The target is the UPF0102 protein Niako_0418.

Target sequence: MSYQHHDTGKKGEDMAVDYLQQQRFTILDRNWRYARFEVDVIASRDQVLHIIEVKTRTNLLFGYPEESVSKKKINSMIRSADAYMRKNPQWRQVQFNILSITLLKDQPPEFFFIEDVYL

Starting nanobody (VHH), numbered sequentially along the chain: EVKLVESGGGLVQPGGSLRLSCAASGFTSKVPYMGWYRQTPGKQRDLVADITDGGLTDYGDSVKGRFTISRDNTKNTVYLQMNSLKPEDTAVYYCAATDDSNIDELYWGQGTQVTVSS

All structures and mutation effects described here come from computation, and none was measured in an experiment.

The first design makes D100I in the starting nanobody, and the modelled interface deteriorates. Asp100, in the binder's CDR3, holds the target's Lys87 through both a salt bridge and a backbone hydrogen bond. Isoleucine has no charge to offer the lysine, and with it the binder cannot be placed reliably on the target. Losing the charge pair may be the cause in this sequence, though there are no trustworthy new contacts to check. The starting nanobody remains the template, the best design so far, on which the next is built.

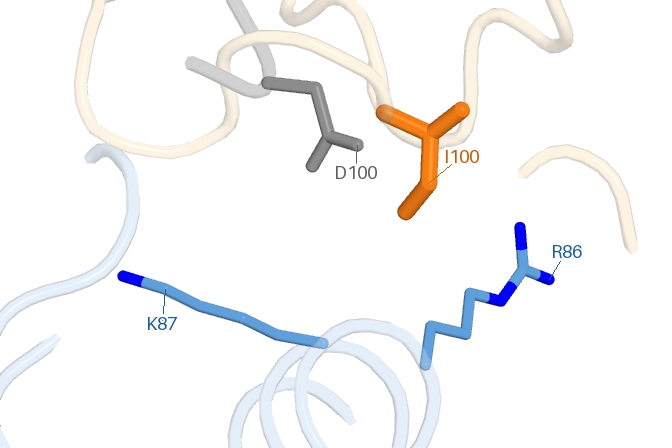
D100I beside the target's Arg86 and Lys87, with the old side chain in gray, the new one in orange and target residues in blue. These views use one predicted model apiece and draw its polar contacts as dashes; some don't hold up in repeat predictions, and the text doesn't count them.

D104S, further along CDR3, brings a predicted gain. Asp104 rests against the target's Arg33 without forming a salt bridge, and the smaller, neutral serine rests against the same residue. The contacts therefore do not explain the improvement. D104S is carried forward in the new template.

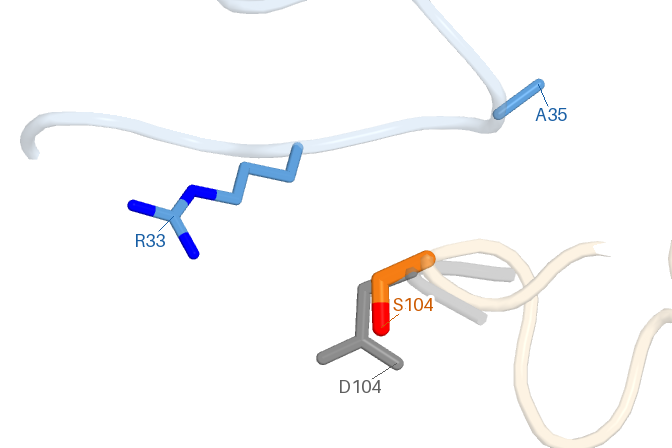
D104S with the target's Arg33 and Ala35.

With G54F in CDR2, the modelled interface is essentially unchanged. Gly54 only grazes the target's Arg86, whereas the phenylalanine ring lies against the target's Asp82. Elsewhere, the binder's Leu56 loses its own contact with Asp82, and its Pro32 loses a backbone hydrogen bond to the target's Tyr34. The added packing may simply be offset by these losses, and the template keeps its glycine.

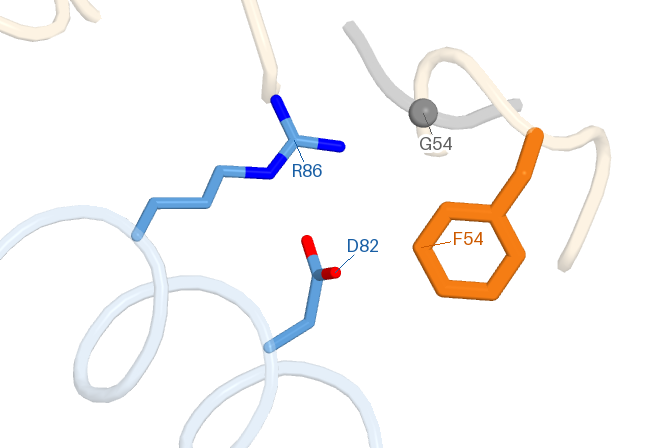
G54F with the target's Asp82 and Arg86.

L56D, also in CDR2, gives a predicted loss. Leu56 lies against the target's Arg79 and Asp82. An aspartate could in principle pair with the arginine, but in the model it sits near Asp82, one negative charge beside another. The backbone hydrogen bond from binder Pro32 to target Tyr34 also disappears. Trading nonpolar packing for repulsion probably accounts for the result, even though a similar unfavorable approach between binder Asp53 and target Asp82 is relieved. Leu56 stays.

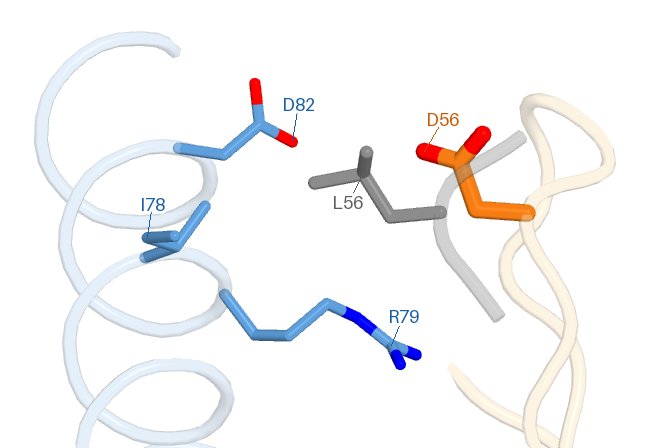
L56D with the target's Ile78, Arg79 and Asp82.

D100I returns, now on the template carrying Ser104, and makes no appreciable predicted difference. The salt bridge and backbone hydrogen bond to the target's Lys87 give way to a glancing contact from isoleucine, and binder Leu56 comes off target Asp82. The charge pair thus seems dispensable here, although the same mutation was costly in the starting sequence. A mutation's effect can depend on the sequence around it. The template is left as it is.

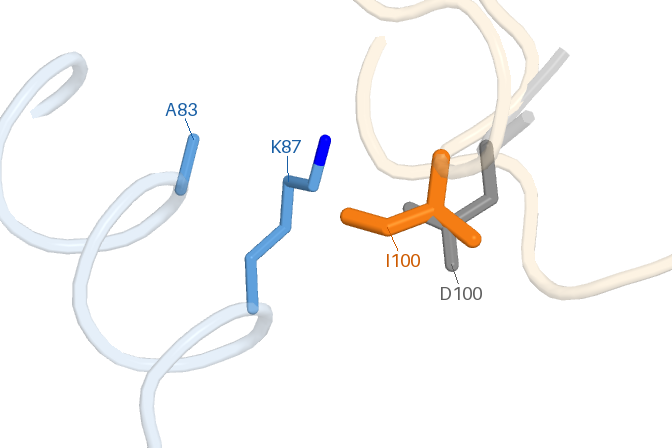
D100I with the target's Ala83 and Lys87.

The modelled interface holds level with I103M in CDR3. Ile103 nestles against the target's Trp32, Tyr34 and Lys87, while its backbone hydrogen-bonds to the backbone of the target's Ala35. Methionine reproduces all of this. That is reasonable chemistry, since one hydrophobic side chain replaces another and a bond between backbones needs no particular side chain. The mutation is not kept.

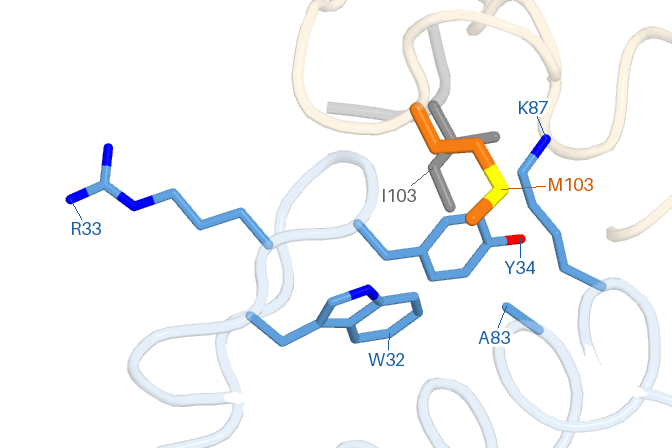
I103M with the target's Trp32, Arg33, Tyr34, Ala83 and Lys87.

Y33M, in CDR1, causes a large predicted loss. The binder's Tyr33 lies across the target's Tyr34, Ala35 and Phe37, where a short loop joins two strands. With methionine there, no dependable binding arrangement emerges. A broad, rigid ring probably supports this turn in a way that a flexible chain cannot, and the template retains it.

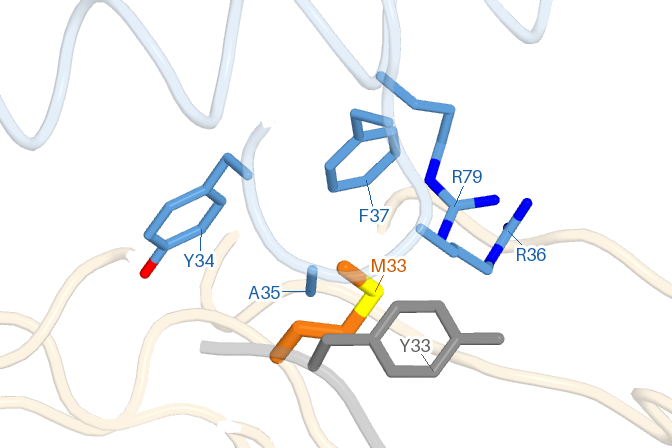
Y33M with the target's Tyr34, Ala35, Arg36, Phe37 and Arg79.

The next design combines D53E+S104F+L106H, and the modelled interface deteriorates sharply. In the template, Asp53 of CDR2 forms a salt bridge with the target's Arg86 while sitting near its Asp82. In CDR3, Ser104 touches the target's Arg33 and Leu106 its Ala35. The mutations lengthen the acid, replace a small residue with a bulky ring and make a hydrophobic position more polar. Any of these could disturb the fit, but the new placement is too uncertain to interpret and the blame cannot be divided. All three are dropped.

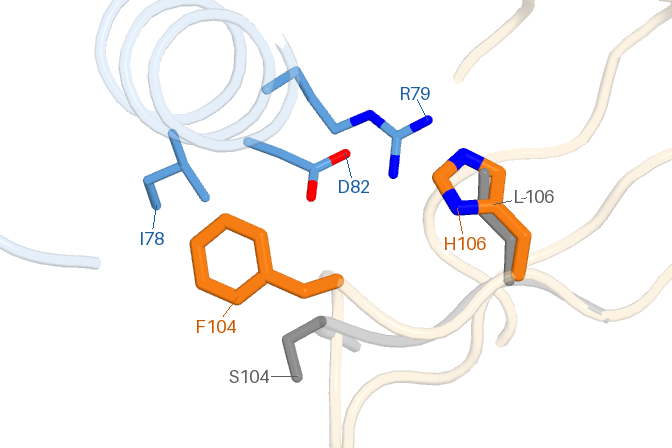
S104F and L106H with the target's Ile78, Arg79 and Asp82, the template superposed on this design's pose.

Y33L produces a large predicted loss. In place of the tyrosine's contacts with the target's Tyr34, Ala35 and Phe37, there is no reliably modelled complex. Leucine and methionine are both hydrophobic, so that property alone appears insufficient at binder position 33. Tyrosine's size and flat shape are the likelier requirements, although neither variant separates the role of the ring from that of its hydroxyl. Tyr33 stays.

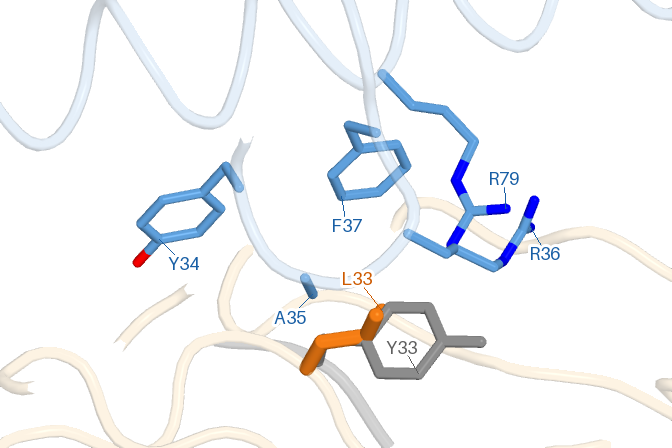
Y33L with the target's Tyr34, Ala35, Arg36, Phe37 and Arg79.

With K30S+D100I+I103P, the modelled interface improves. In CDR1, Lys30 has no consistent partner, and its serine replacement just reaches the target's Arg86. In CDR3, Ile100 gives up the aspartate's bonds to the target's Lys87 but now settles against Ala83, Arg86 and Lys87 on the target's helix. Arginine and lysine have long carbon stems beneath their charged tips, so together with alanine they can offer a surface suited to isoleucine.

Pro103 lets go of the target's Trp32 but keeps the contacts with its Tyr34 and Lys87 and the backbone bond to its Ala35. Proline may also stiffen the loop. Nearby, binder Thr98 gains contact with target Tyr34, and binder Ser101 gains a backbone hydrogen bond to target Lys87. In exchange, target Tyr34 loses its hydrogen bond with binder Pro32 and its contact with binder Tyr33, and binder Leu56 leaves target Asp82. D100I alone was neutral on this template, so the gain seems to need at least one of its companions, but no single mutation can take the credit. All three enter the template.

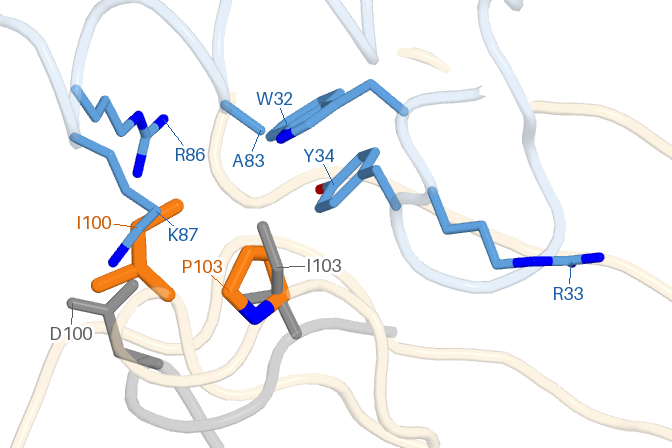
I103P and D100I with the target's Trp32, Arg33, Tyr34, Ala83, Arg86 and Lys87.

Y33L+L56I+I100L leads to a steep predicted loss. Leu33 touches the same target residues that the tyrosine does in this template: Ala35, Arg36 and Phe37. Where Leu56 meets the target's Asn75 and Arg79, Ile56 meets Arg79 and Asp82 and adds a backbone hydrogen bond to the arginine. Leu100 abandons the helical patch of Ala83, Arg86 and Lys87 for the target's Tyr34. Binder Asp53 gains a hydrogen bond to that tyrosine, but framework Leu47 comes off target Arg36, and binder Tyr59 loses its backbone bond to target Lys72. Y33L is a suspect because it was damaging alone, though the other mutations may contribute. Touching the same residues need not mean fitting them equally well. The template does not change.

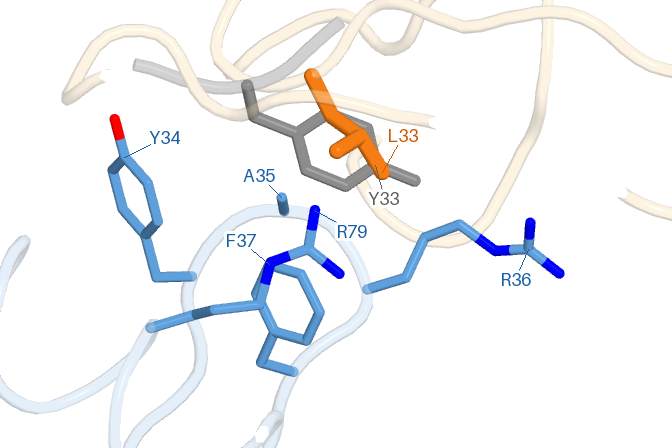
Y33L with the target's Tyr34, Ala35, Arg36, Phe37 and Arg79.

D58R reverses a charge in CDR2, and the modelled interface deteriorates severely. Asp58 forms salt bridges with the target's Arg36 and Lys72, both of which would be expected to repel an arginine. The binder is instead modelled in a different pose, with Arg58 pairing with the target's Glu66 and Glu110, lying against its Tyr64 and Phe112, and approaching its like-charged Arg57. These new salt bridges are best read as a sign that the original site no longer suits the binder. Asp58 is retained.

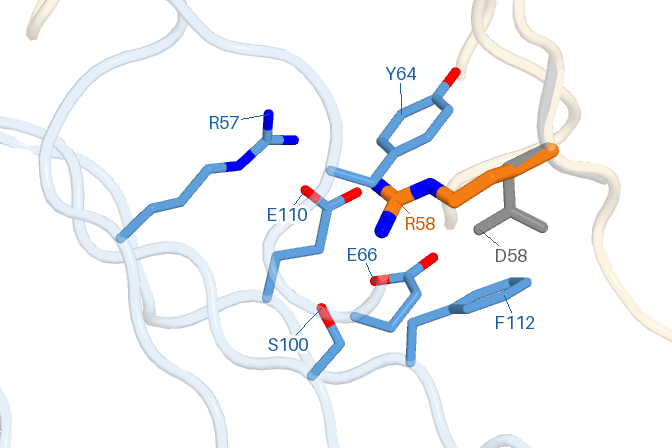
D58R with the target's Arg57, Tyr64, Glu66, Glu110 and Phe112, the template superposed on this design's pose.

For P32G+Y33G+S104Q, the result is a large predicted loss. In the template, Pro32 leans on the target's Tyr34, Tyr33 covers its Ala35, Arg36 and Phe37, and Ser104 touches its Arg33. The mutated binder finds no convincing placement. Two adjacent glycines remove much of CDR1's packing surface and probably loosen the loop, which fits the other losses at position 33. The effect of glutamine cannot be separated out, and none of the three is kept.

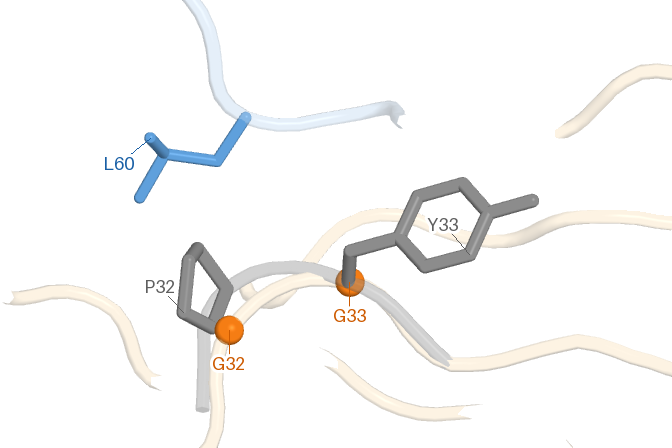
Y33G and P32G with the target's Leu60, the template superposed on this design's pose.

Under S30I, the modelled interface deteriorates greatly. Serine and isoleucine both only brush the target's Arg86, but the binder's neighboring Pro32 loses its contact with the target's Tyr34. A branched hydrophobic residue may disturb CDR1 in a way that the polar serine and lysine do not, although the contacts hardly explain so large an effect. Ser30 stays.

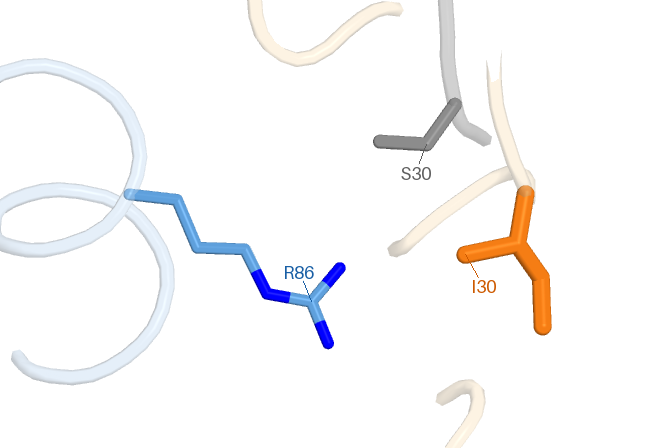
S30I with the target's Arg86.

G54F, tried on the current template, yields a predicted gain. Gly54 has no lasting contact with the target, and phenylalanine again reaches the target's Asp82. This time binder Leu56 also gains contact with the target's Ile78, a good hydrophobic match. In the earlier template Leu56 had a contact with Asp82 to lose, whereas here it has already left that residue, so the ring may now add packing without displacing any. G54F joins the template.

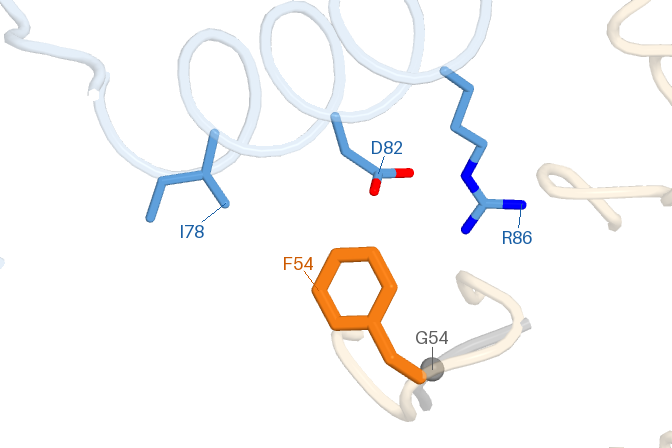
G54F with the target's Ile78, Asp82 and Arg86.

D58N results in a large predicted loss. Asparagine is nearly the same size and shape as aspartate, but it cannot form the salt bridges to the target's Arg36 and Lys72, and the binder's position becomes uncertain. Taken with D58R, this suggests that the negative charge itself matters, since even a neutral look-alike fails to replace it. The template keeps Asp58.

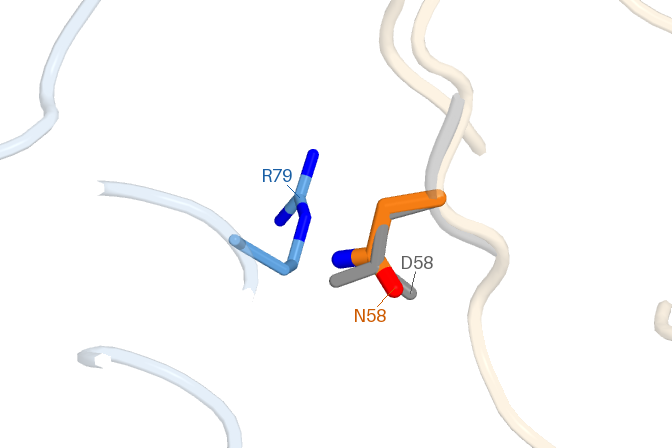
D58N with the target's Arg79, the template superposed on this design's pose.

The best design overall carries K30S+G54F+D100I+I103P+D104S. Its interface is modelled with confidence and represents a large predicted gain over the start.

Final sequence: EVKLVESGGGLVQPGGSLRLSCAASGFTSSVPYMGWYRQTPGKQRDLVADITDFGLTDYGDSVKGRFTISRDNTKNTVYLQMNSLKPEDTAVYYCAATDISNPSELYWGQGTQVTVSS

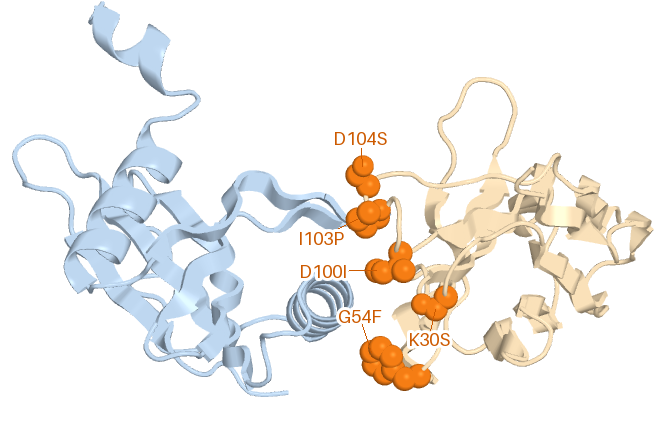
The whole final complex, with the target in pale blue, the binder in pale orange and the side chains that differ from the start as orange spheres.

The predictions favor a binder that covers both the target's turn from Arg33 to Phe37 and its helical face from Lys72 to Lys87. The clearest preferences are tyrosine at binder position 33, against the turn, and a negative charge at position 58, paired with target Arg36 and Lys72. The binder's Asp50 adds salt bridges to target Arg36 and Arg79, and its Asp53 to target Arg86, though neither is tested alone.

Around these anchors, the models favor nonpolar packing on the helical face: binder Phe54 on target Asp82, Leu56 on Asn75 and Ile78, and Ile100 on Ala83, Arg86 and Lys87. Phe54 and Ile100 feature in gains only in certain sequence backgrounds. Binder position 103 accommodates isoleucine, methionine or, in combination, proline, each preserving the backbone bond to target Ala35. Small, polar serine suits binder positions 30 and 104. The predictions argue against replacing Tyr33 with an aliphatic residue or glycine, neutralizing or reversing Asp58, putting isoleucine at position 30, or placing an acid at position 56 beside the target's Asp82.